This site on a bacterial acyl carrier protein poses a problem of mixed chemistry. Leucine, valine and proline side chains lie among acidic and basic residues on its helices and loops, so a binder must cover nonpolar surface while accommodating the charges around it.

The target sequence is: MKEYIPKIRAFIFENFLFDAEEDSLQNESSFLEQGIIDSTGVLELVEWLEEEFSITVDDDELIPENLDSVLLLSAYIDRKKQA

The starting binder is a 126-residue nanobody: QVQLVESGGGLVQPGGSLRLSCAASGFDPSRLTPLLMGWFRQAPGQGLEAVAAIVVNDGSTYYADSVKGRFTISRDNSKNTLYLQMNSLRAEDTAVYYCAARVSSRDSPWSVESYWGQGTLVTVSS

Here is the predicted structure of the unmutated complex.
Amino acid sequence: MKEYIPKIRAFIFENFLFDAEEDSLQNESSFLEQGIIDSTGVLELVEWLEEEFSITVDDDELIPENLDSVLLLSAYIDRKKQA
Amino acid sequence: QVQLVESGGGLVQPGGSLRLSCAASGFDPSRLTPLLMGWFRQAPGQGLEAVAAIVVNDGSTYYADSVKGRFTISRDNSKNTLYLQMNSLRAEDTAVYYCAARVSSRDSPWSVESYWGQGTLVTVSS
């Protein structure tokens, strides 16, 4: 679980938070509430997740409960890899 | 109306323990889905620090390094209550502690809002 956080943060800063300081994103921060990622950005995130972690994101898993923060993503990846 | 109400704060000596509670009410499951719940704190003259969080979906927990091993977050799903057990308290733990919840709206599935309690003061002092 904690092992995924650095990769997730790197992807977010590279793709959505250009030139931002590392402390500008808390692991608990909502991507949607803070406007870091919109609905189009969610699709890019999902493609990256599937490639980087060798998982499949099913249509019914494409929900904010799984995707809306670094912490939620980390928990989701852990569940998918333990399944 | 979504409401978060903290309780359990107070004055305690170094090395002591406190248990904070956060009672959540007004969650309409037809309209709102809680995603993440957690505790934040703000010491005098400092910014807001995330202390602990729990992922509602699967119960996964996260802690700030400053409290790991001393604090435990838990949630009673049947009572919709969030807890923070604080052991081995130190002077630097003195702060106002806030309960927070991140919630998605079923009417706009990709709209997320945060709800905050009003805070409970924890003072660790001789």

Every structure and binding effect here is a computed estimate, plausible but never measured. Residues are numbered sequentially along each chain, not by an antibody scheme. All mutations are in the binder, and each variant is built on and compared with the current lead, initially the starting design.

## Variant 1: Y62N and V112T

Y62N replaces a CDR2 tyrosine that touches target M1, I5 and L71 and hydrogen-bonds to the L71 backbone. V112T alters a CDR3 valine resting against target P64. The variant ranks worse and is dropped. Its binding pose is uncertain, and although both mutations reduce nonpolar surface, their effects cannot be separated.

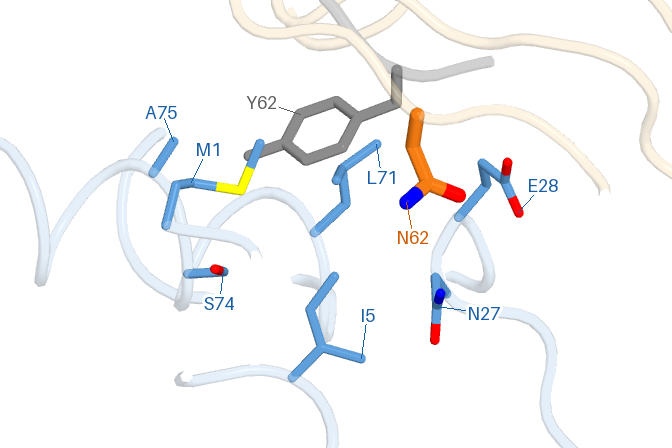
Y62N is shown with the old side chain in gray, the new one in orange and target residues, including M1, I5 and L71, in blue. Each close-up shows one of several predicted models, with close polar atoms joined by dashes; the discussion ignores those that don't recur across predictions.

## Variant 2: V112Y

V112Y puts a large aromatic ring in place of the valine beside target P64. The predicted effect is strongly negative, and the lead is unchanged. No reliable pose emerges, possibly because the position has too little room for tyrosine.

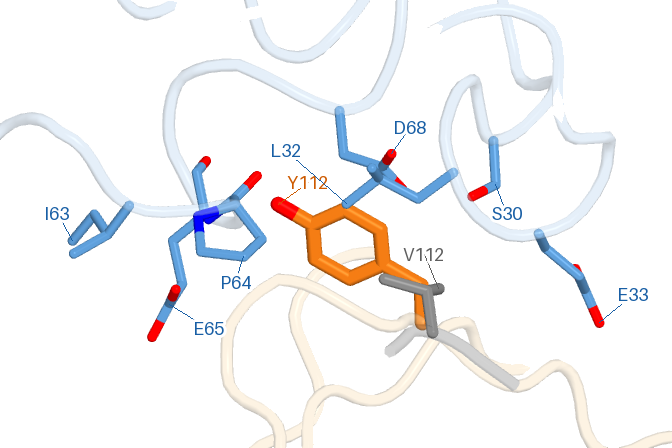
V112Y is laid onto the earlier design's pose, near target L32, P64 and D68.

## Variant 3: N57I

N57I replaces a CDR2 asparagine that only grazes target N66 and R79. The variant ranks better and becomes the current lead. Isoleucine settles against target E65, plausibly using the nonpolar stem of the glutamate. That gain appears to outweigh lost contacts from binder L35 and L36 to target L72, and from binder S60 to target M1.

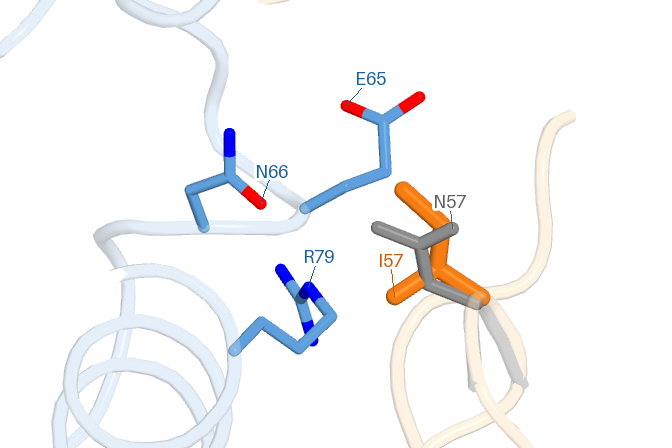
N57I is shown with target E65, N66 and R79.

## Variant 4: D58Q

D58Q neutralizes and lengthens a CDR2 aspartate that lies against target R79 and forms a salt bridge with it. Predicted affinity falls sharply, so aspartate stays. The complex cannot be modelled with confidence, but loss of the charge pair is a likely cause.

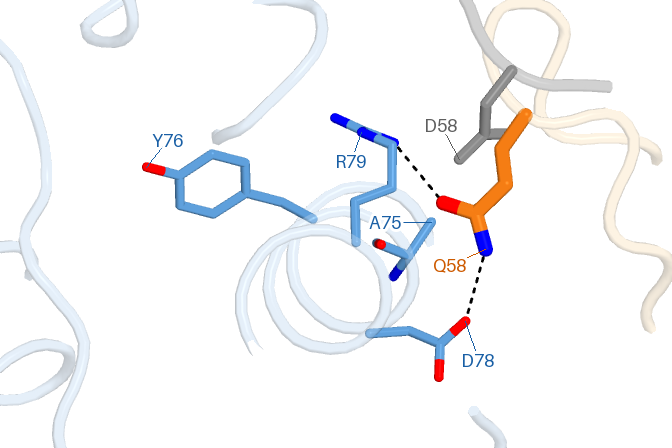
D58Q appears beside target A75, D78 and R79.

## Variant 5: Y62L

In the current lead, binder Y62 touches target L71 and hydrogen-bonds to the backbone of target A75. Y62L, which removes its ring and hydroxyl, is predicted to impair binding and is not kept. Leucine contacts target N27 and L71 but cannot supply the hydrogen bond. Binder framework residues L48 and A50 also lose their respective contacts with target Q26 and E28, suggesting a shifted fit.

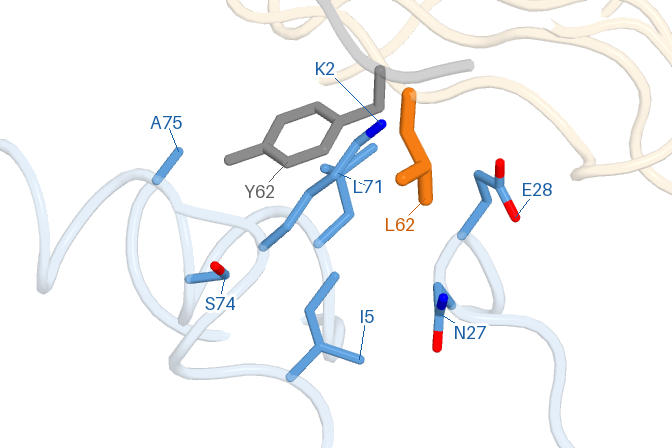
Y62L is shown among target N27, L71 and A75.

## Variant 6: Y62M

Y62M substitutes a flexible nonpolar chain for the same tyrosine at target L71 and A75. The variant ranks worse, and tyrosine remains. Methionine still reaches L71, but the hydrogen bond and the same framework contacts disappear. Hydrophobic contact alone seems insufficient here.

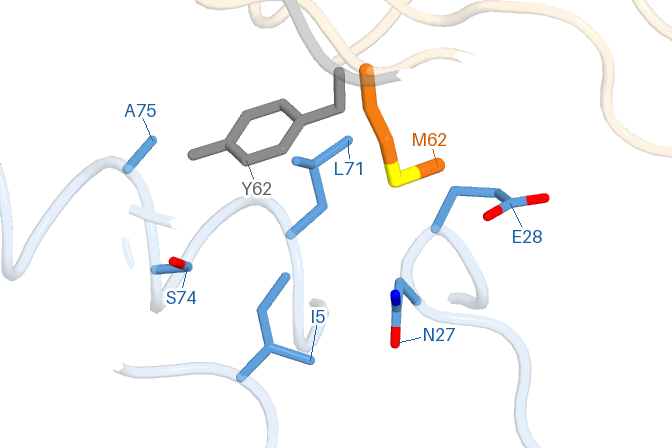
Y62M appears with target I5, L71 and A75.

## Variant 7: Y62R and E113L

Y62R brings positive charge to the tyrosine's place at target L71 and A75, while E113L replaces a CDR3 glutamate in marginal contact with target E33. Together they rank far worse and are discarded. The pose is unresolved. Arginine may suit the nonpolar patch poorly, but either mutation could be responsible.

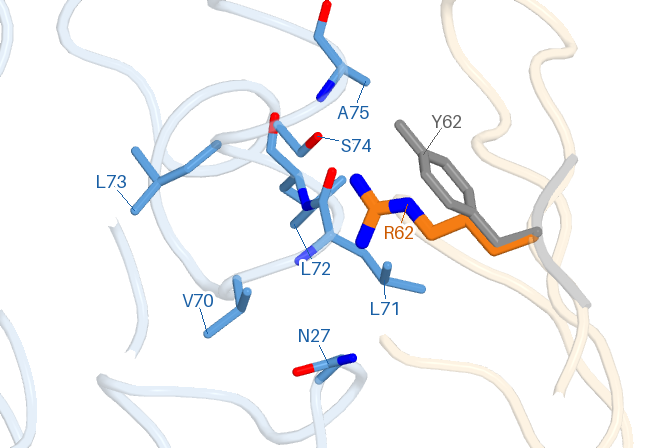
Y62R is laid onto the earlier design's pose, near target L71, S74 and A75.

## Variant 8: W110M

W110M replaces the CDR3 tryptophan that nestles among target L32, V42, L62, I63 and P64. The predicted effect is large and negative, so tryptophan is retained. Of those partners, methionine reaches only L32 and P64. Binder A50 also leaves target E28, and binder Y62 loses its backbone hydrogen bond, so the penalty may reflect changes beyond this patch.

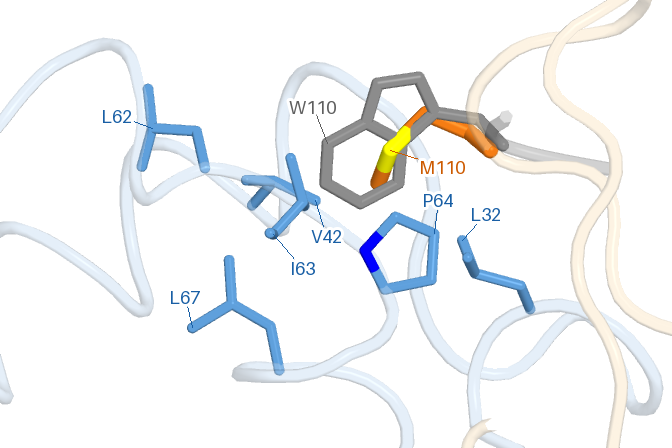
W110M is shown against target L32, V42, L62, I63 and P64.

## Variant 9: S114H

S114H enlarges a CDR3 serine that hydrogen-bonds to target E33 through both its backbone and its side chain. Predicted affinity falls steeply, and the lead stands. No dependable pose is found. The ring may be too bulky to preserve the close approach that those bonds require.

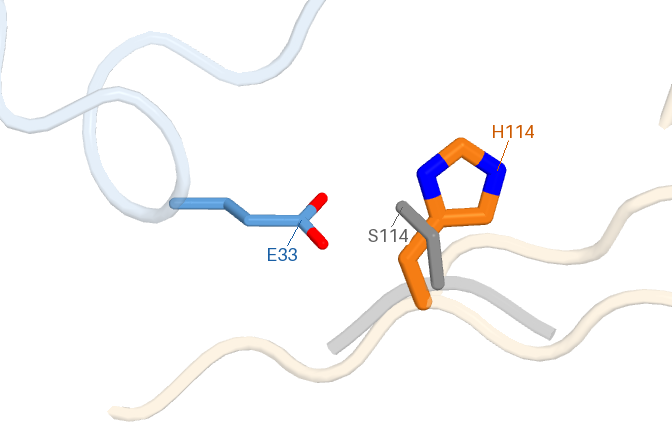
S114H appears next to target E33.

## Variant 10: L35V

L35V shortens a CDR1 leucine lying against target P64 and E65. It is predicted to impair binding and is set aside. Valine touches target E65 and L72 but no longer P64, and the binder loses contacts with target Q26, E28 and A75 elsewhere. The smaller side chain may seat the binder differently.

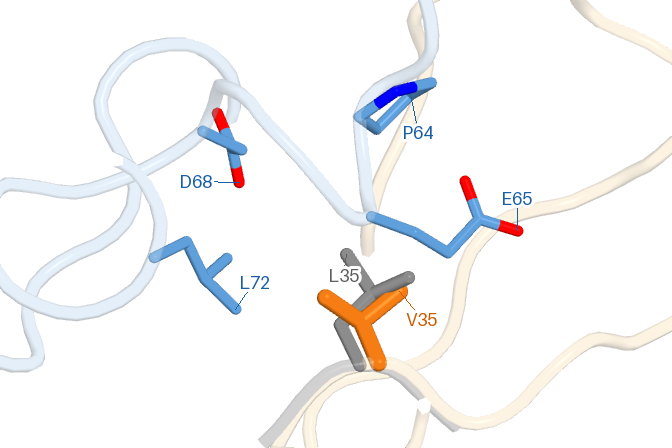
L35V is shown with target P64, E65 and L72.

## Variant 11: T33K and L35I

In CDR1, T33K replaces a threonine touching target E65, and L35I reshapes the leucine on target P64 and E65. Predicted affinity rises, and both mutations join N57I in the current lead. Lysine forms a salt bridge with E65, while isoleucine keeps the leucine's partners. Binder R102 also gains a salt bridge with target D68. Either charge pairing or packing could contribute, and neither mutation can be credited alone.

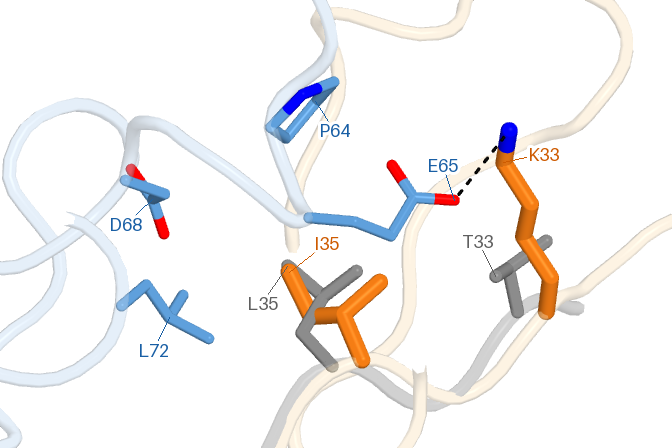
T33K and L35I appear beside target P64, E65, D68 and L72.

## Variant 12: R102Q

R102Q neutralizes a CDR3 arginine that hydrogen-bonds to the target E28 backbone, touches target S30 and pairs with target D68. The predicted effect is positive, making this variant the current lead. Glutamine keeps only the backbone bond, and binder framework residue F40 regains contact with E28. The contacts do not readily explain the gain, although arginine may cost more to strip of water than its salt bridge repays.

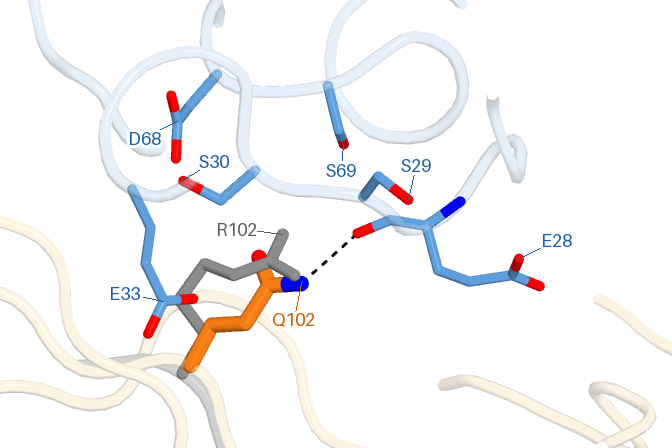
R102Q is shown among target E28, S30, E33 and D68.

## Variant 13: D58S

D58S puts a small hydroxyl side chain in place of the aspartate paired with target R79. The variant ranks far worse and is dropped. Serine still touches R79 and hydrogen-bonds to it, but the salt bridge is gone, as is the contact of binder V55 with target A75. Taken with D58Q, this suggests that the negative charge itself matters.

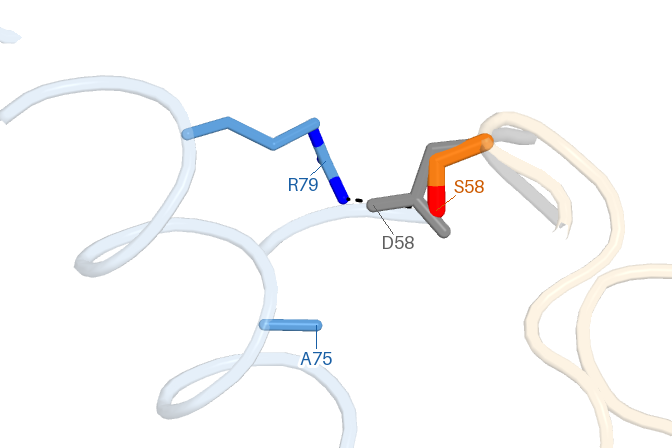
D58S appears with target A75 and R79.

## Variant 14: V55L

V55L extends a CDR2 valine resting on target L72 and A75. Predicted affinity is about the same, and the lead keeps valine. Leucine contacts target L71 and L72, and binder Y62 loses its backbone hydrogen bond. New packing by binder I35 and A50 may offset that loss.

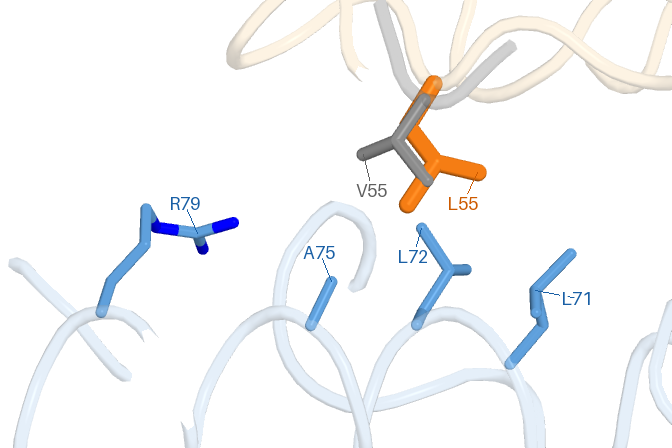
V55L is shown against target L71, L72 and A75.

## Variant 15: K33N

K33N removes the charge from the lysine that lies along target E65 and forms a salt bridge with it. The predicted effect is roughly neutral, and lysine stays. Asparagine hydrogen-bonds to E65 instead, so a neutral polar partner appears sufficient.

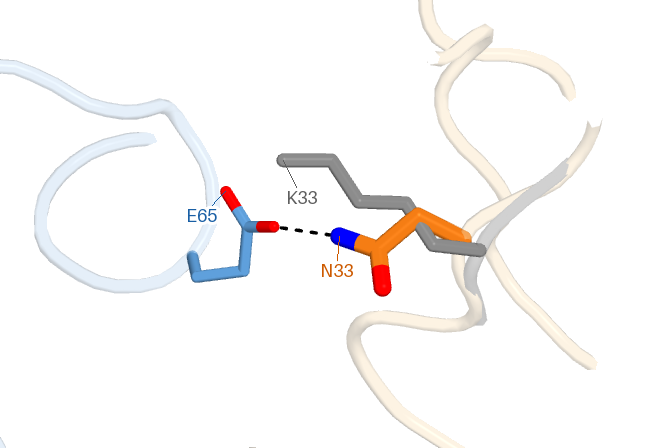
K33N appears next to target E65.

## Variant 16: Q102H

Q102H replaces the glutamine that hydrogen-bonds to the target E28 backbone. The variant ranks about level with the current lead and is not adopted. Histidine preserves the bond and adds contact with target S30, suggesting that either of these polar side chains can fill the role.

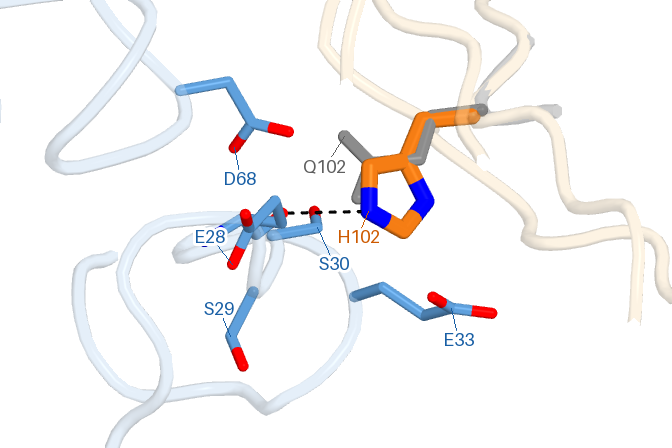
Q102H is shown with target E28, S30 and D68.

## Variant 17: W110I

W110I places a compact, branched side chain where tryptophan meets target L32, V42, L62, I63 and P64. Predicted binding is essentially unchanged, and the lead retains tryptophan. Isoleucine touches only P64, which binder V112 now also reaches, while binder I35 gains target L72. Broad coverage of the patch thus seems dispensable, and the contacts do not explain why methionine fares so much worse.

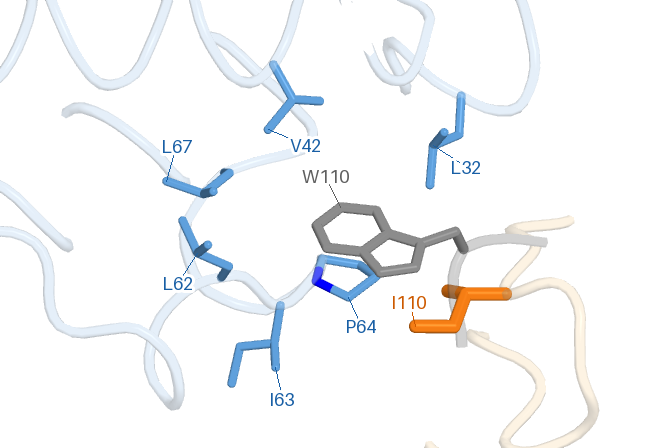
W110I appears among target L32, V42, L62, I63 and P64.

## Variant 18: V112R

V112R introduces a long, charged side chain at a valine that now rests against target L32. It is predicted to impair binding severely and is discarded. The binder cannot be placed reliably. As with tyrosine, excess bulk is a plausible cause.

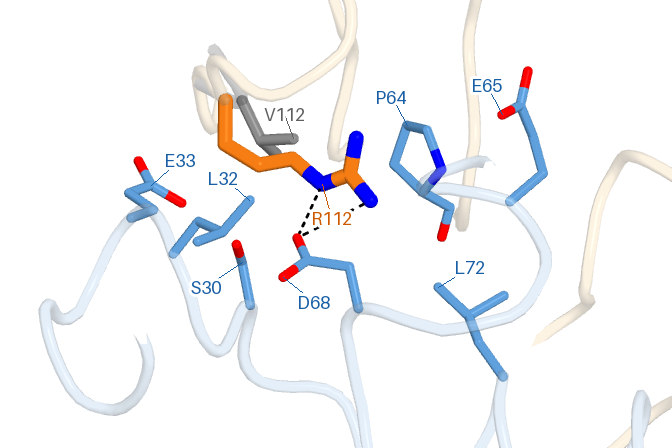
V112R is laid onto the earlier design's pose, near target L32, E33, P64 and D68.

## The final design and the target's preferences

The best design is variant 12, which carries T33K, L35I, N57I and R102Q. It ranks far better than the starting design, and its interface is predicted with confidence.

Its sequence is: QVQLVESGGGLVQPGGSLRLSCAASGFDPSRLKPILMGWFRQAPGQGLEAVAAIVVIDGSTYYADSVKGRFTISRDNSKNTLYLQMNSLRAEDTAVYYCAAQVSSRDSPWSVESYWGQGTLVTVSS

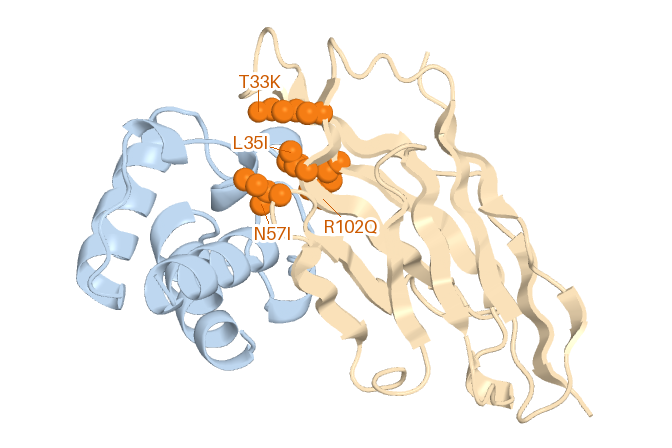
The whole final complex is shown with the target in pale blue, the binder in pale orange and the side chains that differ from the start as orange spheres.

In CDR2, the predictions favor aspartate at binder position 58, opposite target R79, and tyrosine at 62, against target L71. Aliphatic side chains complete this region, with valine or leucine at 55 near target L72 and isoleucine at 57 against target E65. In CDR1, they favor isoleucine at 35 on target P64 and E65, together with lysine or asparagine at 33 as a polar partner for E65.

In CDR3, glutamine or histidine at 102 is preferred to arginine for bonding to the target E28 backbone, and serine at 114 suits target E33. A small nonpolar valine fits at 112, while 110 accepts tryptophan or isoleucine against target P64.

The predictions argue against neutralizing binder position 58, replacing the ring at 62 with a nonpolar chain, shortening 35, using methionine at 110 or adding bulk at 112 or 114. Despite the target's many acidic residues, positive charge is not consistently rewarded, and side-chain shape and well-placed hydrogen bonds appear to be better guides.